Side-chain swaps in a minibinder against subtilisin inhibitor 1

The target is subtilisin inhibitor 1 from the grass family, Poaceae.

Target sequence: MVMIDDDLKTSWPEVVGMDLFWAAAKIHSDRPDVLVEVHKVGDNSDPGYDPKRVRMFVDKDGIVAQTPVIG

Starting binder sequence: SNREILSAAFKRLVLALEQGASEEEKLRAAEEFIEEAKRSDAELLKSYLIIVEFMREKQKDKDPALYELLSKGEEALKKAIEAAQ

Backbone model:
């Protein structure tokens, strides 16, 4: 663990509208411990919660369409 | 952990592409990313296939060697998904 912080970032509203690659790089920079999982908007995703996963939904052009969050 | 290794490999690849790294470094970073992605479970493999497809499309008229490497990676990921089902 690089840092113990009670206020760990769990949401990335600032990446909406970004290219998925830059968005993923930003998320990894803020939280090196998480894995970014990419989905196309409208795809089903498994239910469940993972505190070290960020699901990123992208449109047909690879642009982040909704706020990525931990879960 | 596999997540940390994969996250680092992906970040290195994105930075190599944006910062205009040497062709050798771009190819190496892409190869490392694909190798780590192949070890993922089925849900993550599908995610990485999406990433590789978009990345490949961006290289088509810019970097033929990287385009070809990503195309081969895409096929490898598809095979890994089939094997995991």
């Amino acid at each position: 663990m690089v840092m113990i912080d009670d206020d760990l970032k769990t949401s990335w509203p600032e990446v909406v509208g970004m290219d998925l690659f830059w968005a993923a790089a930003k998320i990894h920079s803020d939280r090196p411990d998480v894995l970014v999982e990419v989905h196309k908007v409208g795809d089903n995703s498994d239910p469940g919660y993972d505190p070290k996963r960020v699901r990123m939904f992208v449109d047909k052009d690879g642009i982040v369409a909704q706020t990525p969050v931990i879960g | 952990s596999n997540r940390e290794i994969l996250s680092a490999a992906f970040k290195r690849l994105v930075l190599a592409l944006e910062q205009g790294a040497s062709e050798e470094e771009k190819l190496r970073a892409a190869e490392e990313f694909i190798e780590e992605a192949k070890r993922s479970d089925a849900e993550l493999l599908k995610s990485y296939l999406i990433i590789v497809e978009f990345m490949r499309e961006k290289q088509k008229d810019k970097d033929p060697a990287l385009y070809e490497l990503l195309s081969k990676g895409e096929e490898a990921l598809k095979k890994a998904i089939e094997a995991a089902q």

All structures and effects on binding described here come from computation, and none has been measured.

The first design carries V14I in helix 1 of the binder, and predicted affinity is essentially unchanged. Val14 rests against the target's Phe21 and Trp22, whereas Ile14 touches only Phe21. The extra carbon appears to add nothing on this aromatic surface, and the starting sequence remains the reference, the best design so far.

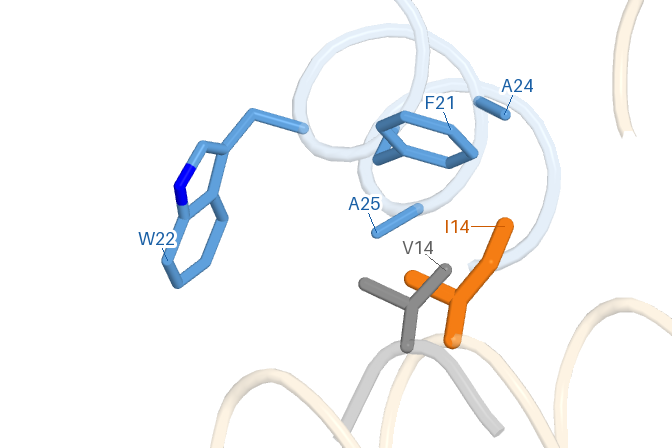
The V14I swap beside target residues Phe21, Trp22, Ala24 and Ala25, with the old side chain in gray, the new one in orange and the target's residues in blue. The close-ups each come from a single predicted structure, whose polar contacts are dashed; the description keeps to bonds found in a majority of the models.

E18D, a turn farther along helix 1, also leaves predicted affinity about where it was. Both glutamate and the shorter aspartate lie against the target's Trp22, so the swap alters neither the charge nor the partner. It is not kept.

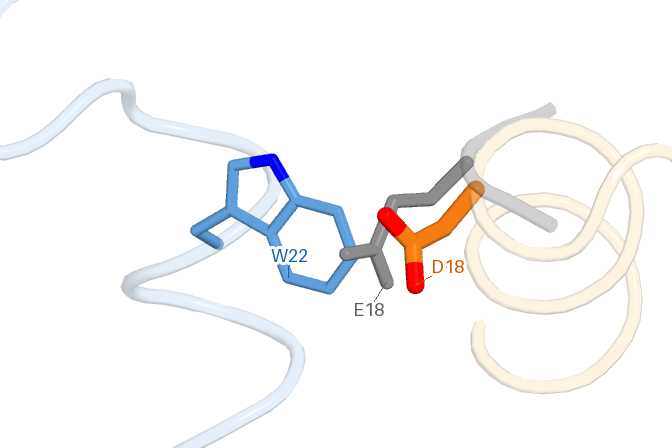
The E18D swap next to the target's Trp22.

With R3Y, near the start of helix 1, predicted affinity holds steady. Arg3 contacts the target's Leu35, forms a salt bridge with its Asp50 and hydrogen-bonds to the backbone of its Lys52. Tyr3 retains only the Leu35 contact, which suggests that the polar links contribute little, as is common where water competes for them. The reference keeps Arg3.

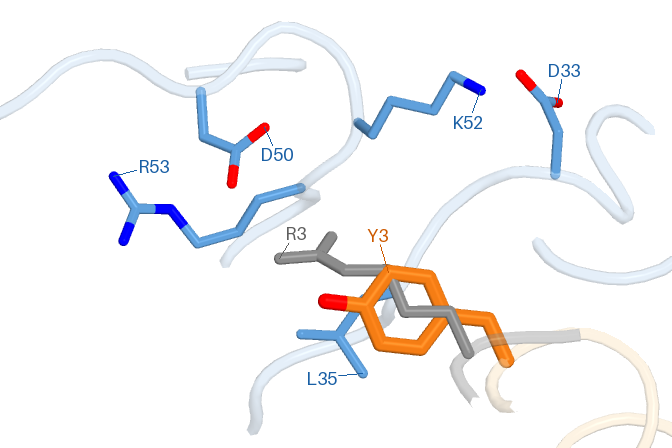
The R3Y swap with target residues Asp33, Leu35, Asp50, Lys52 and Arg53.

The next design makes the helix 1 swap K11M, and predicted affinity increases. Lys11 only grazes the target's Ser29, while Met11 settles against Ala24, Ala25 and His28 on the target helix. A flexible, uncharged chain probably suits these small nonpolar residues and the histidine ring better than one ending in a charge. Although the binder's Val14 loses contact with the target's Trp22, this design becomes the reference.

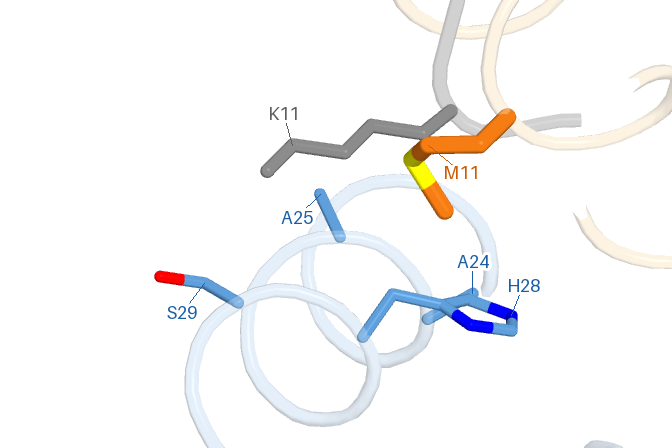
The K11M swap alongside the target's Ala24, Ala25, His28 and Ser29.

Combining E18I in helix 1 with Y48F in helix 3 increases predicted affinity again. Ile18 meets the target's Trp22 just as Glu18 does, but offers the indole ring a hydrocarbon in place of an acid. At binder position 48, tyrosine brushes the target's Leu35 and Val36, and phenylalanine brushes only Leu35. Each swap removes a polar group near nonpolar surface, which may lower the cost of shedding water, but their shares cannot be separated. Both are carried forward.

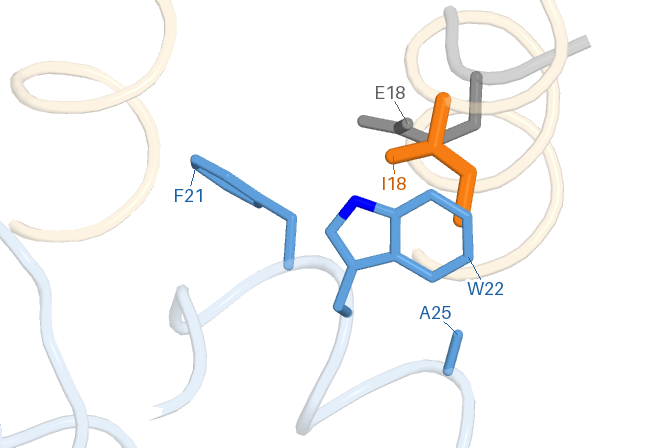
The E18I swap with Phe21, Trp22 and Ala25 of the target.

S7T and V14Y, both in helix 1, together make no appreciable difference to predicted affinity. Ser7 hydrogen-bonds to the backbone of the target's Val34 in the reference, whereas Thr7 leans on the target's His28. Tyr14 extends the valine's contact with target Phe21 to Trp22 and Ala25, and the binder's Phe10 also reaches Phe21. However, the binder's Ile18 parts from target Trp22, and its Lys58 loses a salt bridge to target Asp19. The gains and losses may cancel, and neither swap is retained.

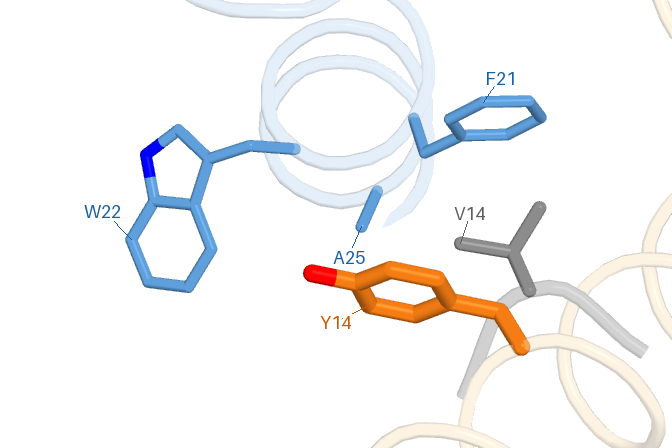
The V14Y swap beside the target's Phe21, Trp22 and Ala25.

A design pairing V14I with the helix 3 swap L44Y is level with the reference in predicted affinity. Ile14 touches the target's Phe21 as valine does, and Tyr44 covers the same target strand residues as leucine, Leu35 and Glu37. The binder's Phe48 makes firmer contact with that Leu35, but the enlarged side chains find no new partners. The reference stands.

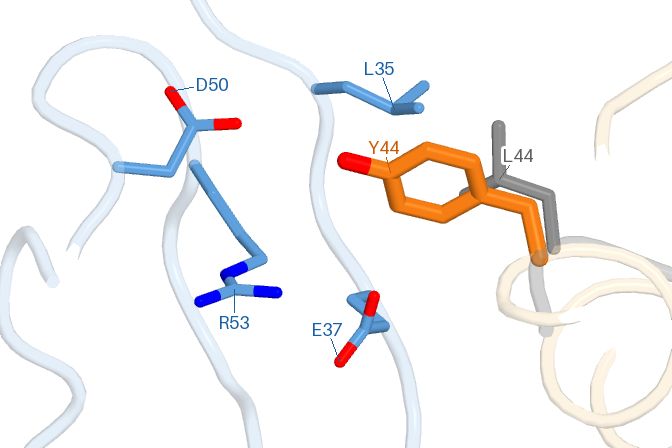
The L44Y swap with target residues Leu35, Glu37, Asp50 and Arg53.

E43R reverses a charge in helix 3, and predicted affinity stays about the same. Glu43 sits close to the target's like-charged Glu37 and Asp46, whereas Arg43 lies against Asp46 and forms a salt bridge with it. Replacing repulsion with attraction would be expected to help, so the contacts do not explain this result. Glu43 stays.

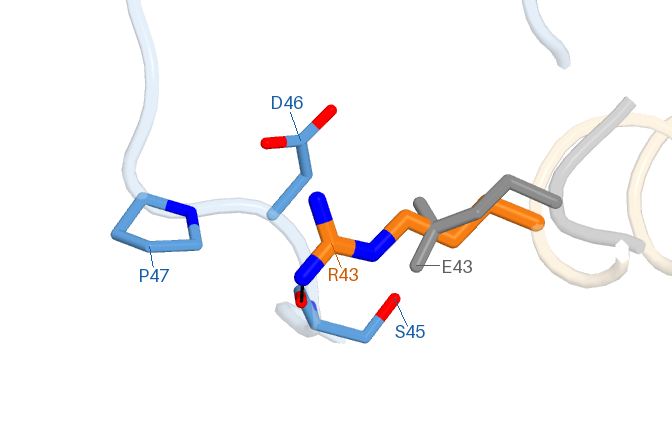
The E43R swap near the target's Ser45, Asp46 and Pro47.

When F10Q in helix 1 is combined with I51L in helix 3, predicted affinity increases. In the reference, Phe10 touches only the target's Ala24. Gln10 lies against the target's His28, Leu35 and Val36, and hydrogen-bonds to His28 and to the Val36 backbone. An amide can both donate and accept hydrogen bonds, which plausibly suits this junction of target helix and strand. Leu51 keeps the isoleucine's contact with target Val38 and adds Phe21.

Elsewhere, the binder's Leu6, Ser7 and Val14 gain contacts with the target's Leu35, Pro32 backbone and Ala24, respectively, while its Met11 leaves target Ala25 and its Phe54 leaves target Asp61. This comparison alone cannot divide the credit, and both swaps enter the reference.

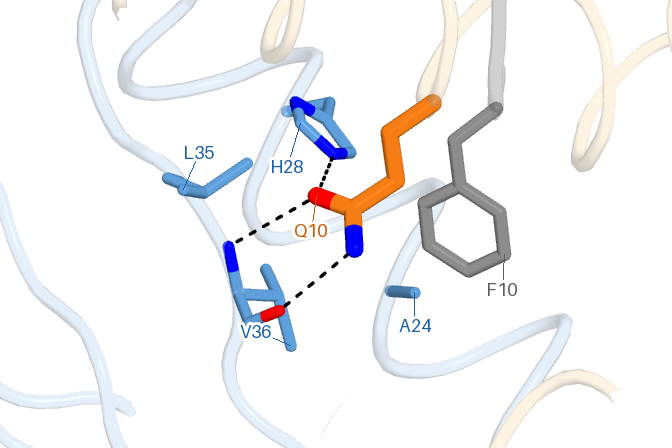
The F10Q swap among target residues Ala24, His28, Leu35 and Val36.

S7I in helix 1 with S47Y in helix 3 produces no clear change in predicted affinity. Ile7 trades the serine's hydrogen bonds to the backbone of target Pro32 and Val34 for packing along Asp33, Val34 and Leu35. Tyr47 keeps the serine's contact with target Glu37 and adds His39. The binder's Met11 and Leu17 also reach target Pro32 and Phe21, respectively, and its Glu43 moves away from target Asp46. The added packing may only offset the lost hydrogen bonds, and the pair is dropped.

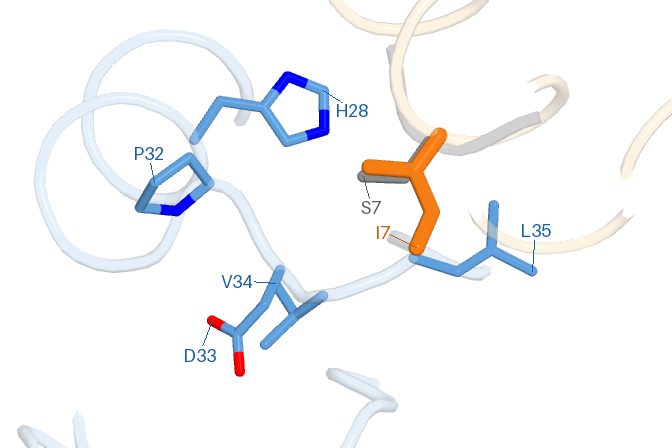
The S7I swap with the target's His28 and its stretch from Pro32 to Leu35.

Q10F and M11K restore two starting residues in helix 1, and predicted affinity decreases. Phe10 contacts the target's Ala24, His28 and Val36 but cannot make the glutamine's hydrogen bonds. Lys11 touches target His28 as methionine does, while bringing back a charge. The binder's Arg3, Ser7 and Val14 also lose their respective contacts with target Leu35, Pro32 and Ala24. The result supports Gln10 and Met11 as a pair without isolating either, and the reference keeps both.

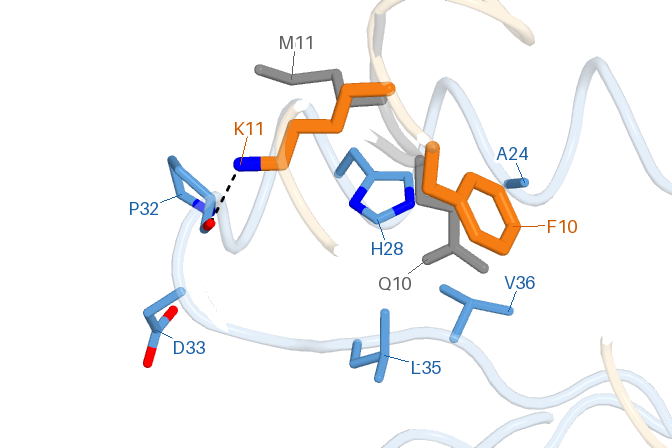
The Q10F and M11K swaps with target residues Ala24, His28, Pro32, Asp33, Leu35 and Val36.

The helix 3 reversion L51I, made alone, decreases predicted affinity. Leu51 spans the target's Phe21 and Val38, whereas Ile51 reaches only Val38, and a regained contact between the binder's Phe54 and target Asp61 does not compensate. Because the two side chains are isomers, shape is the likely cause: leucine branches farther from the backbone and may reach the aromatic ring more easily. Leu51 thus contributes independently and is retained.

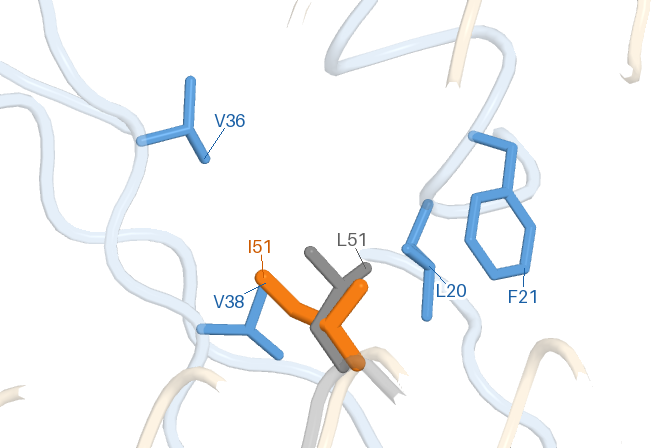
The L51I swap beside the target's Leu20, Phe21, Val36 and Val38.

With M11R in helix 1 and L51D in helix 3, predicted affinity decreases sharply. Met11 contacts the target's His28 and Leu51 its Phe21 and Val38, but neither replacement holds a stable contact. The binder shifts on the target, its Leu6 leaving target Leu35 and its Glu43 no longer resting on target Asp46. Burying a carboxylate against nonpolar side chains is costly and could drive the shift, although the arginine may share the responsibility. Neither swap is kept.

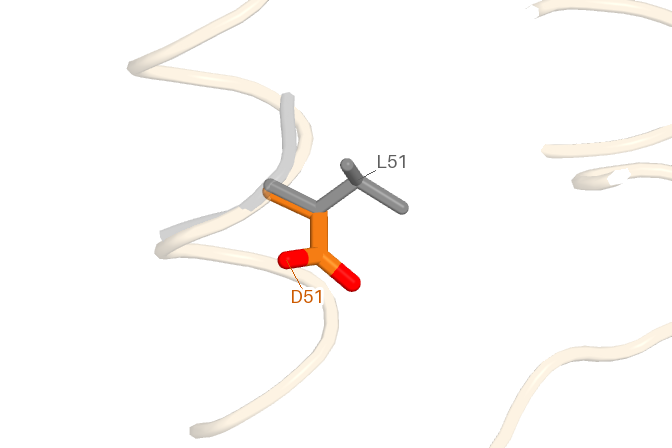
The L51D swap, with the reference binder overlaid on the new pose and no target residue near enough to draw.

R3N shortens a side chain at the start of helix 1 and has little effect on predicted affinity. Asn3 keeps the contact with target Leu35 but lacks the salt bridge to Asp50. Packing is also lost between the binder's Val14 and target Phe21, and between its Glu43 and target Asp46. As with R3Y, the salt bridge appears dispensable, and the reference is unchanged.

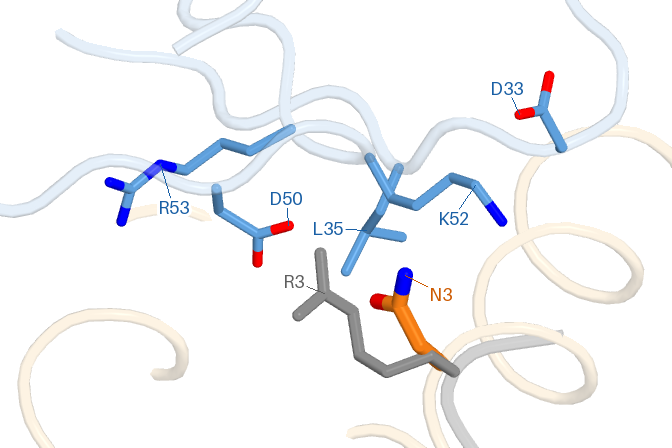
The R3N swap near Asp33, Leu35, Asp50, Lys52 and Arg53 of the target.

For the design combining M11L in helix 1 and F48Y in helix 3, predicted affinity decreases. Leu11 still touches the target's His28, but Tyr48 only skims target Leu35 and Val36, where Phe48 sits firmly against Leu35. The binder's Gln10, Val14 and Phe54 lose packing with target Val36, Ala24 and Phe21, respectively, while its Arg3 gains a contact with target Lys52 and its Ser7 a hydrogen bond to target His28. Either the branched leucine or the restored hydroxyl could disturb the fit, and Met11 and Phe48 both remain.

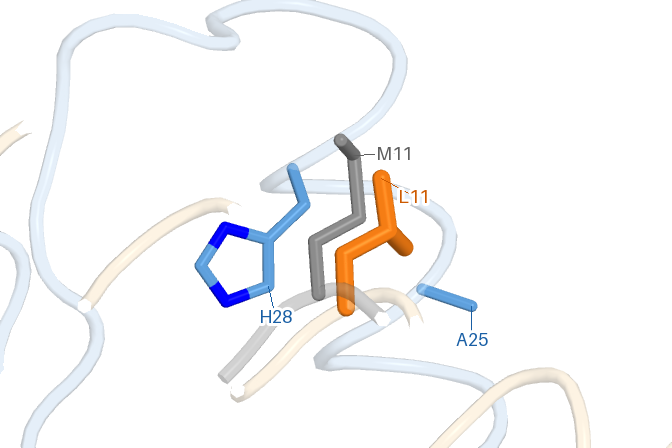
The M11L swap next to the target's Ala25 and His28.

S7F, alone in helix 1, also decreases predicted affinity. Phe7 gives up the serine's hydrogen bonds to the backbone of target Pro32 and Val34 and lies along Asp33, Val34 and Leu35. Ile7 makes the same exchange without a penalty in the earlier paired design, so the lost bonds may not be the whole explanation. The ring may be too bulky beside this target loop, or the accompanying S47Y may mask a cost of isoleucine. Ser7 is kept.

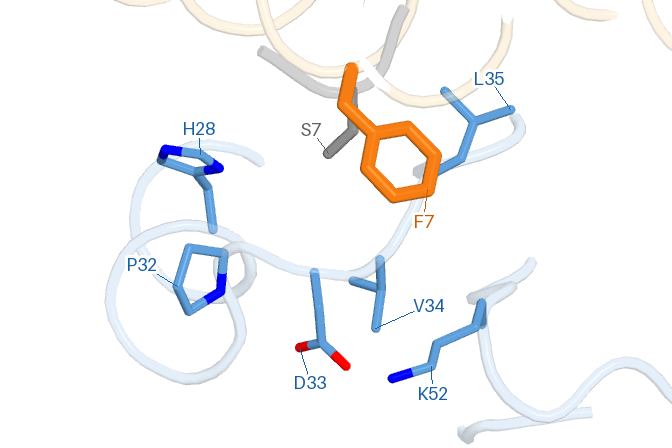
The S7F swap with target residues His28, Pro32, Asp33, Val34, Leu35 and Lys52.

The best design overall carries F10Q, K11M, E18I, Y48F and I51L. Its predicted affinity is far higher than that of the starting binder, and its interface is modelled with confidence.

Final binder sequence: SNREILSAAQMRLVLALIQGASEEEKLRAAEEFIEEAKRSDAELLKSFLILVEFMREKQKDKDPALYELLSKGEEALKKAIEAAQ

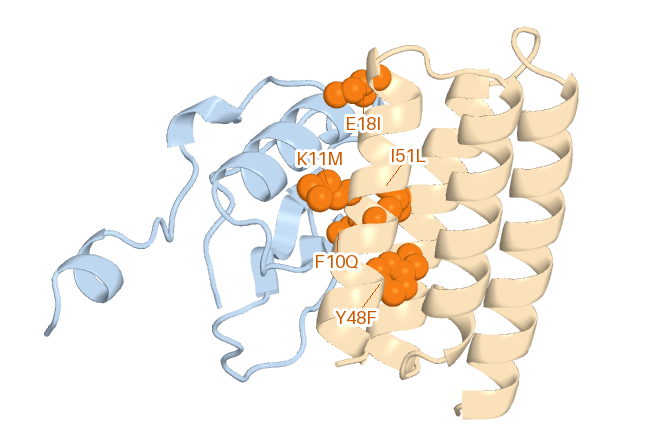
The whole final complex, with the target in pale blue, the binder in pale orange and the side chains that differ from the start as orange spheres.

The predictions favor a binder whose helices 1 and 3 cover the nonpolar surface around the target's Phe21, Trp22, Leu35 and Val38. The clearest preferences, each isolated by a single swap, are leucine over isoleucine at binder position 51, bridging target Phe21 and Val38, and methionine over lysine at position 11, beside target His28. Paired swaps support a hydrogen-bonding glutamine at position 10, between target His28 and the Val36 backbone, and nonpolar side chains at positions 18 and 48, facing target Trp22 and Leu35. The binder's Ile50, Phe54, Met55 and Lys58 also line the modelled interface, but their preferences are untested.

At binder position 7, the predictions favor keeping a small residue such as serine, which can bond to the target's backbone, and avoiding phenylalanine. They weigh most strongly against charged residues placed together at positions 11 and 51. Salt bridges from positions 3 and 43, and the larger side chains tried at positions 14, 44 and 47, bring no evident gain in predicted affinity.